Q: How can a small protein grip a helical surface where leucines, an isoleucine and aromatic rings lie among positively charged lysines and arginines? That is the problem posed by this site on the Photorhabdus lysozyme inhibitor LprI-like N-terminal domain-containing protein.

The target sequence: MKILFSIMIIFSSMAYAGQIDDSLDACLDKSFSTPDISLCYSNATDEWDKELNIEYKKLLNILDNNQRKELIRAQKSWLEYRDNYYSFLRDFYTRDGTMWGNLGAEKRMELVKEKVNNLKSLFDSVQPK

The starting minibinder: DEDDEDAESFMSSEALDAMEELLDASDDMDDDDLIEFARKLAAGEDPSTASAIFDMLRLILSN

Predicted starting complex, target first:
Amino acid sequence: MKILFSIMIIFSSMAYAGQIDDSLDACLDKSFSTPDISLCYSNATDEWDKELNIEYKKLLNILDNNQRKELIRAQKSWLEYRDNYYSFLRDFYTRDGTMWGNLGAEKRMELVKEKVNNLKSLFDSVQPK
Amino acid sequence: DEDDEDAESFMSSEALDAMEELLDASDDMDDDDLIEFARKLAAGEDPSTASAIFDMLRLILSN
């Protein structure tokens, strides 16, 4: 009886594993060419973009209108930053060989994933314990 | 592939600009005028941006 309760608490915490990360890992495990690996990262980036939209909407829902204007202005600046950083990454990883495209794709995905985590953290910081 | 664009509409530069414009207008308009403003704003936009405008309108009016 005591062990069963402890296991259920641990399972609840571990059930919070990232579906996007799991799907990326599965894609990478079966992909061996540079184009296929780059596609894994591109697809994961699309999924992080969807999650970003969800987290952004969650924040807008709990904000007042002045806070909404402030967040929208910050998000517009982040889109400009993202586009400029993506341009830099393309130039930075323009090198001999094909594997550099994979690194660029991974770094682009990481930028969006980091933003999602930041918005989740903001939302969580104001929730009842 | 085209189905995914609707899911990402809220984060486009066009959607962000339109939602900001609606919020700015809300400072100076009553609800009925704001609803008409949103309809005119959305009429000039693609479906995904129009959806973002009406979602923001719903948020403003629910406050």

A: In general, nonpolar groups need covering, while charged groups need water or a partner. All structures and binding effects discussed here are computed predictions, not laboratory measurements. Each variant carries substitutions in the best binder so far, called the template.

Q: What does D4T/L16K/D27N do?

A: It is predicted to be severely damaging. In the template, binder Asp4 and Asp27 form salt bridges with target Lys50 and Lys69, and Leu16, in binder helix 1, rests against target Tyr56, Ile72, Gln75, Lys76 and Leu79. The variant cannot be placed reliably. Charge in that nonpolar patch could be responsible, as could the lost acids.

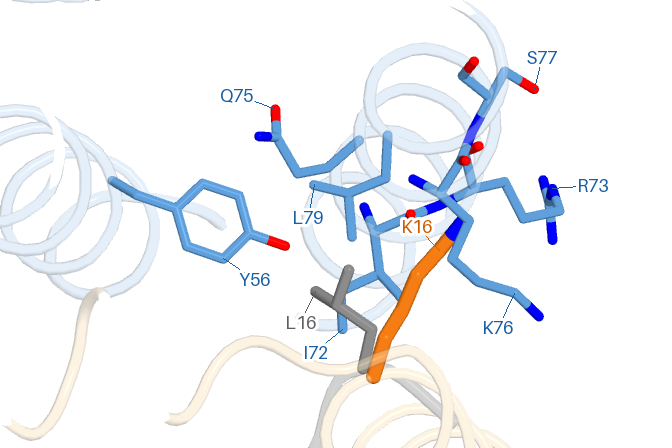
L16K, laid onto the template's pose near target Tyr56, Ile72 and Leu79, with the old side chain gray, the new one orange and target residues blue. In every panel, a dashed line is a polar contact in that particular model; the text goes by what most predictions agree on, which may be fewer bonds.

Q: And S9F/D55Y/N63Q?

A: This is expected to enhance affinity and becomes the template. In the binder's opening loop, Phe9 lies against target Lys57, where serine had no stable partner. In helix 3, Asp55 only grazed that lysine, whereas Tyr55 packs against it and hydrogen-bonds to its backbone. The binder's last residue shifts its hydrogen bond from target Asn65 to the Leu63 backbone. The rings plausibly suit lysine's hydrocarbon stem, but the three effects cannot be separated.

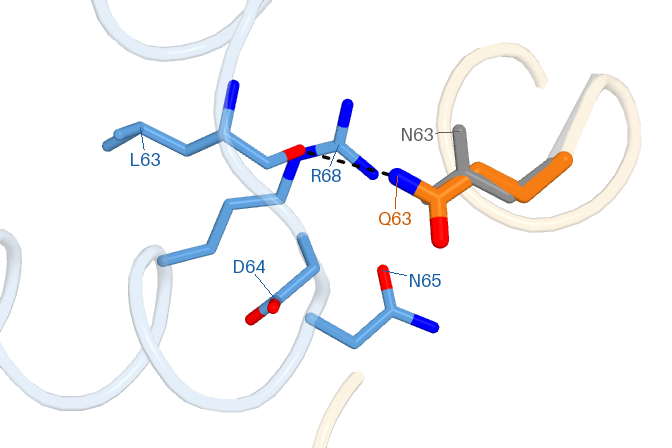
N63Q beside target Leu63, Asp64, Asn65 and Arg68.

Q: What about S12T/A43S?

A: It is predicted to be tolerated, without gain, so the template stays. Either residue at loop position 12 just brushes target Leu79, and position 43, in binder helix 2, has no lasting contact.

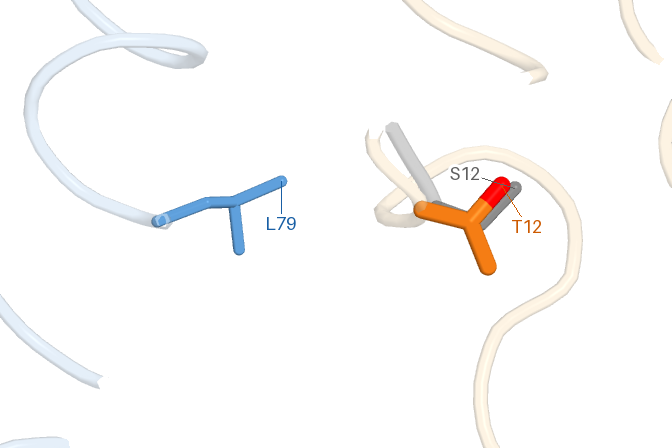
S12T near target Leu79.

Q: How does F9R/Q63Y fare?

A: It underperforms in silico. Binder Arg9 gives up the packing against target Lys57, possibly through charge repulsion, and Tyr63 loses the bond to the target backbone. New contacts from binder Phe10 and Met11 apparently do not compensate.

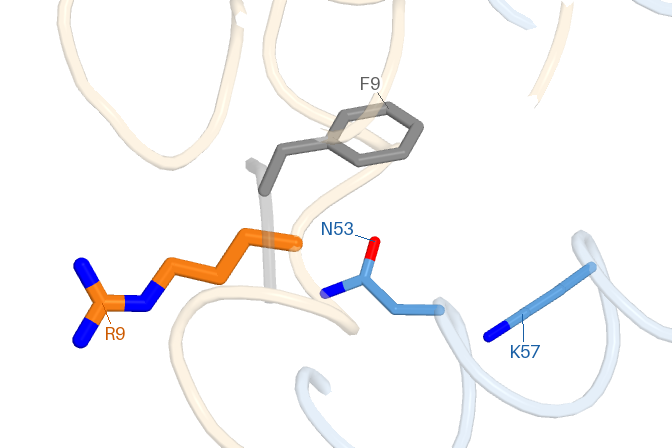
F9R with target Asn53 and Lys57.

Q: And S13F/L23M, both in helix 1?

A: The predicted effect is negative. Binder Phe13 reaches target Lys76 and Glu80, where serine only skimmed Leu79. Binder Met23 keeps leucine's contacts with target Asn65 and Lys69 but loses Arg68, which may outweigh that gain.

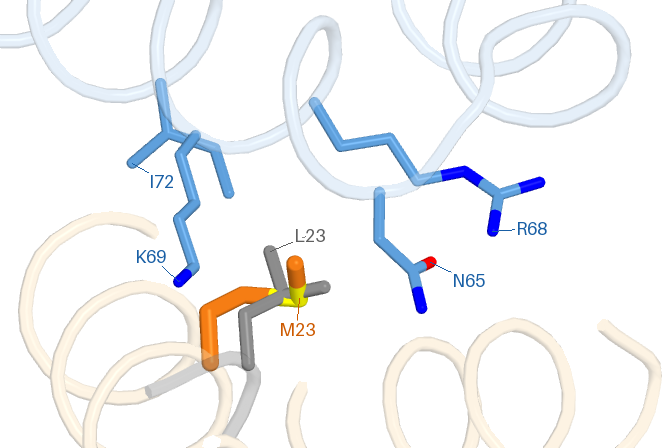
L23M among target Asn65, Arg68, Lys69 and Ile72.

Q: What comes of F9I/Y55F/I60L?

A: The calculation is indifferent, and the template stands. Binder Ile9 loses the packing against target Lys57. Binder Phe55 lacks tyrosine's hydrogen bond but covers target Lys57 and Leu60, suggesting that the ring matters more than the hydroxyl. Binder position 60 remains peripheral.

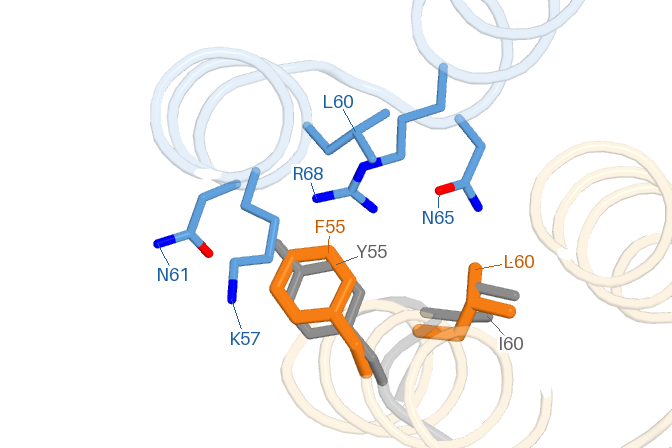
Y55F/I60L near target Lys57, Leu60, Asn65 and Arg68.

Q: What about F10T/M19Q?

A: It is favored by the calculation and is carried forward. In helix 1, binder Met19 hardly reached target Ile72, while the Gln19 amide hydrogen-bonds to target Tyr56. Binder Phe10, well packed in the starting design, only grazes target Asn53 in the template, as does threonine. Its neighbors adjust: Phe9 gains target Tyr56 and a backbone bond to Asn53, and Met11 trades packing against target Asn53 for Gln75. Binder Tyr55 loses its bond to the target backbone. Either the new amide or the resettled loop could explain the benefit.

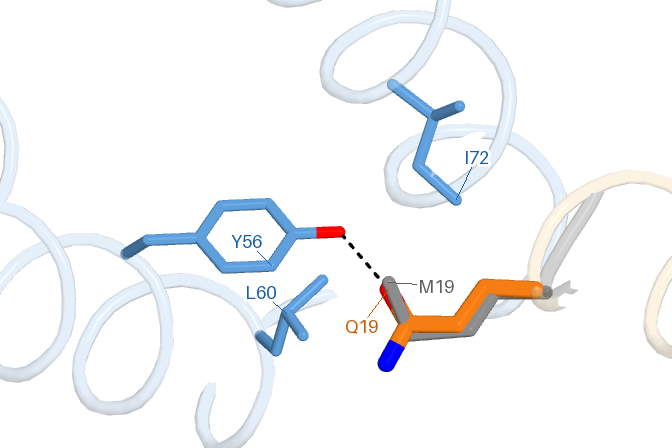
M19Q with target Tyr56, Leu60 and Ile72.

Q: And E2S/D6Y/S51N?

A: The predicted effect is neutral, so it is not kept. These positions, in the binder's opening loop and helix 3, do not engage the target steadily before or after.

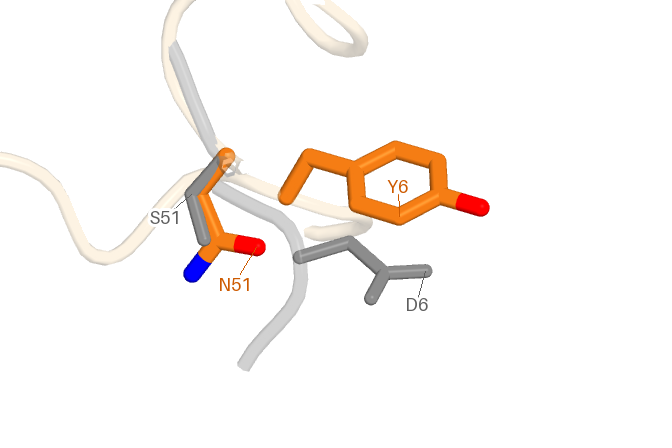
D6Y/S51N, with no target residue close enough to draw.

Q: What does S26Q/Y55T do?

A: It is expected to reduce affinity. In helix 1, binder Gln26 turns a faint contact with target Asn65 into a hydrogen bond. But binder Tyr55, which in this template covers target Lys57 and Leu60 and bonds to Asn61, gives way to a threonine that scarcely reaches Lys57. Binder Met11 and Leu59 also lose some packing. The missing ring is the likelier cause.

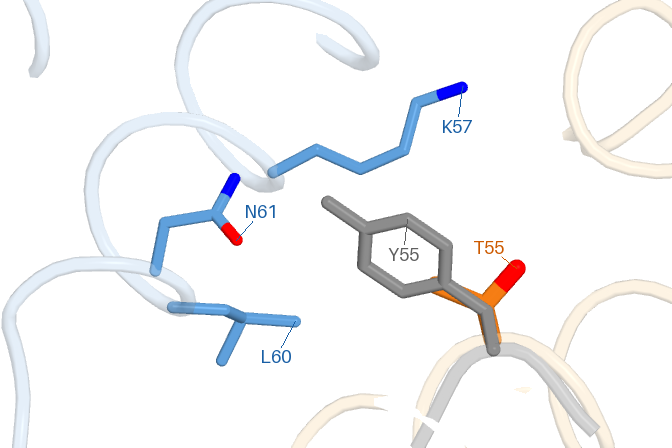
Y55T facing target Lys57, Leu60 and Asn61.

Q: How about E8D/S12F?

A: This loop pair is disfavored by the calculation. Binder Asp8 gains a salt bridge to target Lys57, which glutamate only brushed, and Phe12 touches target Leu79 as lightly as serine did. Meanwhile binder Met11 loses target Trp78, and binder Tyr55 loses target Leu60. An exposed ion pair may be worth less than that packing.

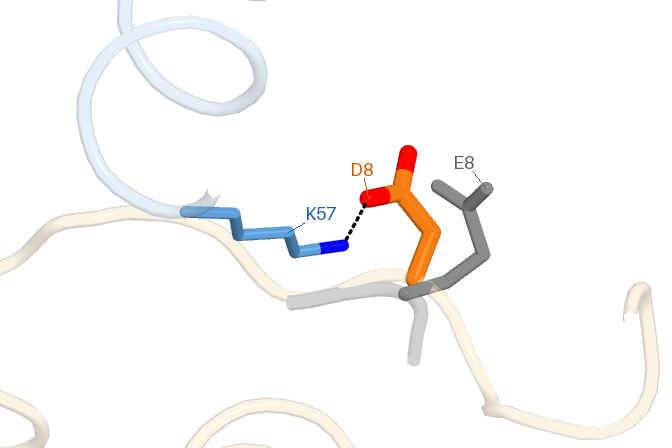
E8D beside target Lys57.

Q: And S13V/M56G/Q63S?

A: It is predicted to be damaging. Binder Val13 packs more closely against target Leu79, and Ser63 bonds to target Arg68 instead of the Leu63 backbone. However, glycine removes binder Met56's packing against target Leu60 and Arg68 and may loosen helix 3. Binder Met11 and Glu20 shed contacts too.

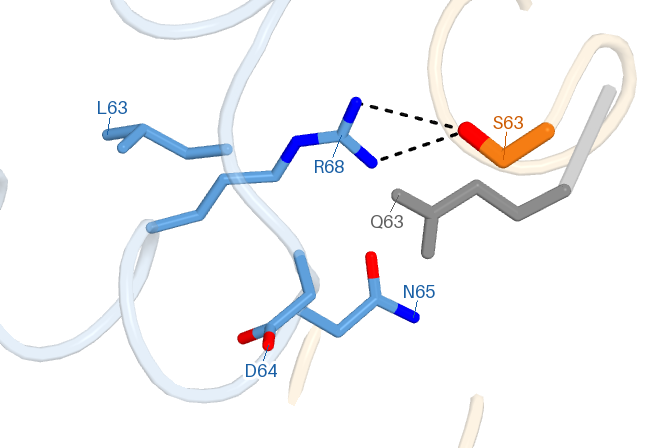
Q63S near target Leu63, Asp64, Asn65 and Arg68.

Q: What about S12T/D32E?

A: It matches the template in silico and is not adopted. Binder position 12 still skims target Leu79, and neither acid at position 32, in helix 2, finds a stable target partner.

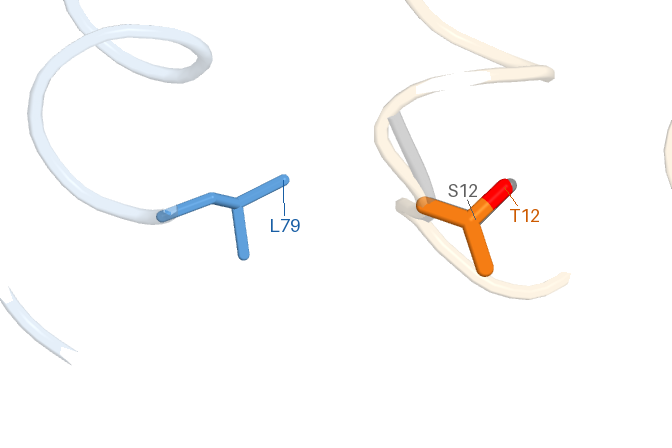
S12T near target Leu79, with the old binder laid onto the new pose.

Q: And E2S/L41Q?

A: Predicted affinity is about unchanged, and the template remains. Neither binder position 2 nor position 41, in helix 2, holds onto the target in either form.

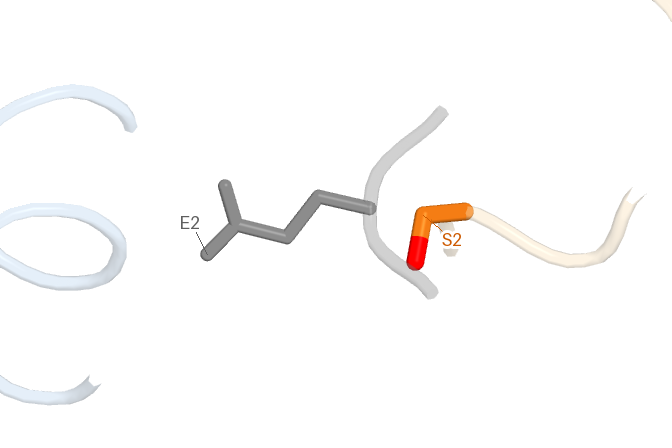
E2S, with no target residue within drawing range.

Q: How does S12T/K40E compare?

A: It is predicted to be tolerated but no better. Binder Thr12 again grazes target Leu79, and the charge reversal in helix 2 lies outside the interface. Binder Met56 loses target Arg68 at no evident cost.

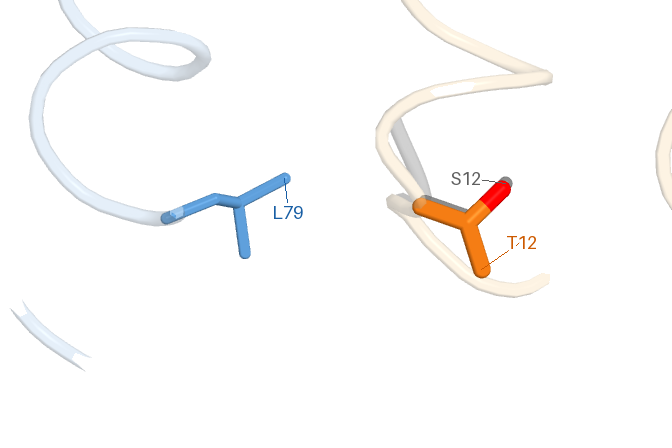
S12T alongside target Leu79.

Q: What happens with M11R/D17E/L23F?

A: The predicted effect is strongly negative. Binder Met11 nestles among target Leu52, Tyr56, Gln75, Trp78 and Leu79, with a backbone bond to Asn53, whereas arginine leaves all this for target Asp49. Binder Glu17 loses aspartate's salt bridge to target Lys76. Binder Phe23 adds target Ile72 to leucine's contacts, but binder Leu16 and Glu20 lose it. Emptying the largely nonpolar pocket probably matters most, although no variant isolates that change.

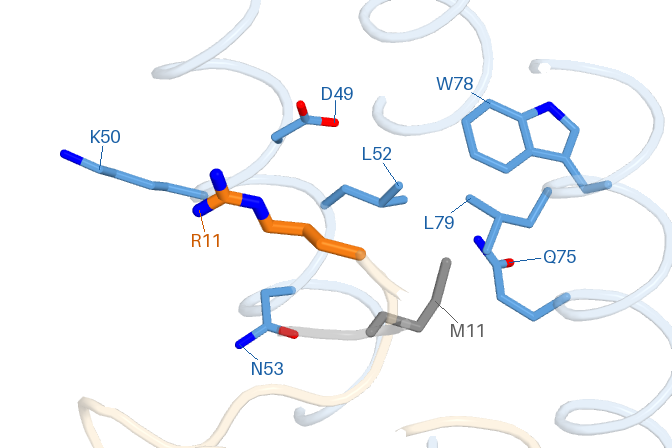
M11R with target Asp49, Leu52, Gln75, Trp78 and Leu79.

Q: And A7Y/D24H?

A: It performs like the template in silico and does not replace it. Binder Tyr7 makes a backbone hydrogen bond to target Lys57, which alanine hardly met. In helix 1, His24 packs against target Lys69 in place of a salt bridge. That bridge may be dispensable, or the changes may cancel.

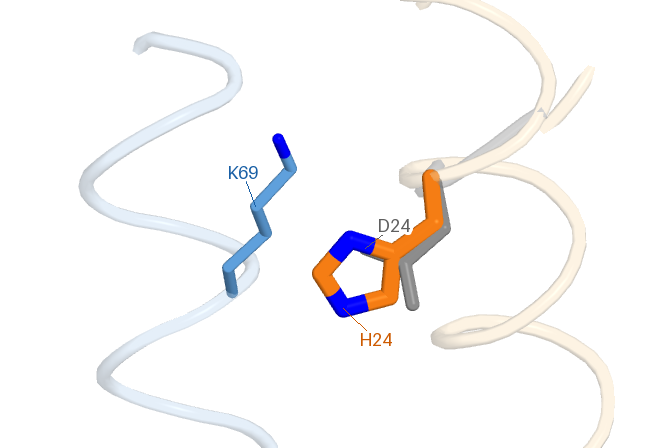
D24H beside target Lys69, with the old binder laid onto the new pose.

Q: What does S12M/L16Y/D17F do?

A: It is expected to reduce affinity sharply. Binder Tyr16 bonds to target Gln75 and reaches Leu79 but loses Ile72. Binder Phe17 swaps the salt bridge with target Lys76 for packing, while position 12 stays marginal. Binder Met11 loses target Leu52, Gln75 and Trp78, so the bulkier tyrosine may be crowding it out of its pocket.

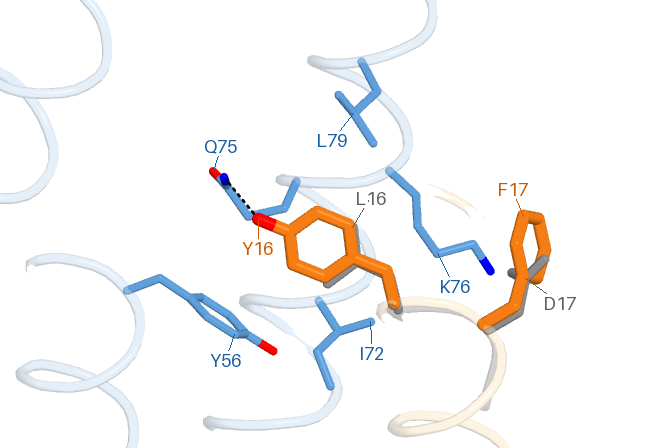
L16Y/D17F against target Tyr56, Ile72, Gln75, Lys76 and Leu79.

Q: How about E2S/E8D/G44E?

A: The computed effect is neutral, leaving the template in place. Binder positions 2 and 44, the latter in helix 2, remain unengaged, and Asp8 merely brushes target Lys57, as glutamate does. This hints that Phe12 was the liability in E8D/S12F.

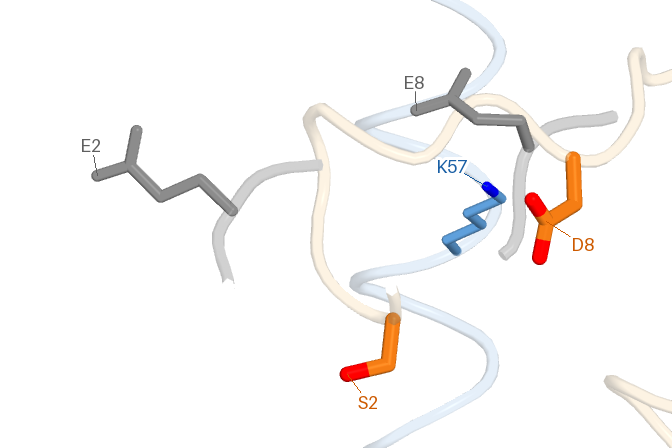
E8D and E2S, with target Lys57.

Q: And S12T/E36A?

A: It is predicted to be tolerated, with no advantage to keep. Binder position 12 retains its light touch on target Leu79, and position 36, in helix 2, has no steady contact either way.

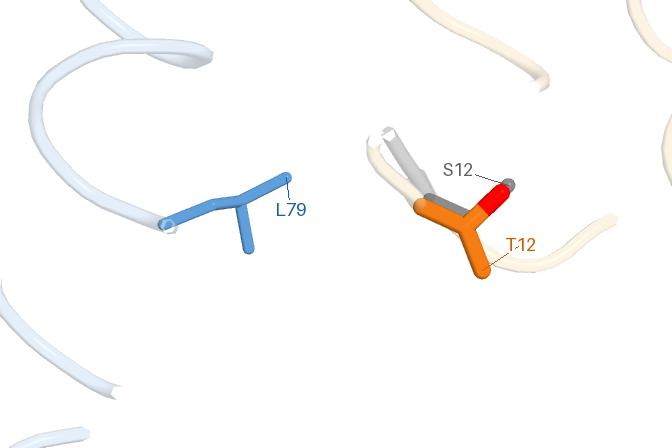
S12T next to target Leu79.

Q: Which design is best overall?

A: The one combining S9F/D55Y/N63Q with F10T/M19Q. It far outperforms the starting binder in silico, and its interface is confidently predicted.

Its sequence: DEDDEDAEFTMSSEALDAQEELLDASDDMDDDDLIEFARKLAAGEDPSTASAIFYMLRLILSQ

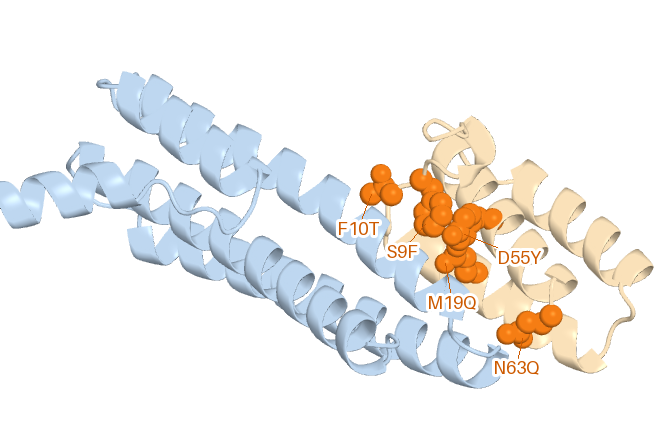
The final complex, with the target pale blue, the binder pale orange and side chains that differ from the start as orange spheres.

Q: What does this target want from a binder?

A: The predictions favor a nonpolar center of moderately sized side chains. Binder Met11 fills the pocket around target Leu52, Tyr56 and Trp78, Leu16 covers target Tyr56 and Ile72, and Leu23 lies along target Arg68 and Lys69. Binder Met56 and Leu59 cover target Leu60 and Arg68. Against target Lys57, the predictions favor an aromatic ring at binder position 55 and, less clearly, a nonpolar residue at 9.

Around that center, the favored design sets Asp17 and Glu20 opposite target Lys76, and Asp24 and Asp27 opposite target Lys69, though Asp24 appears replaceable. Its Gln19 and Gln63 hydrogen-bond to target Tyr56 and the Leu63 backbone.

Because the substitutions come in groups, the warnings are inferences. The calculation disfavors variants with positive charge at binder positions 9, 11 or 16, large rings at 12, 13, 16 or 17, or small residues at 55 or 56, while the changes tried in helix 2 make little difference. Above all, the predictions favor preserving the central packing over adding contacts at its edge.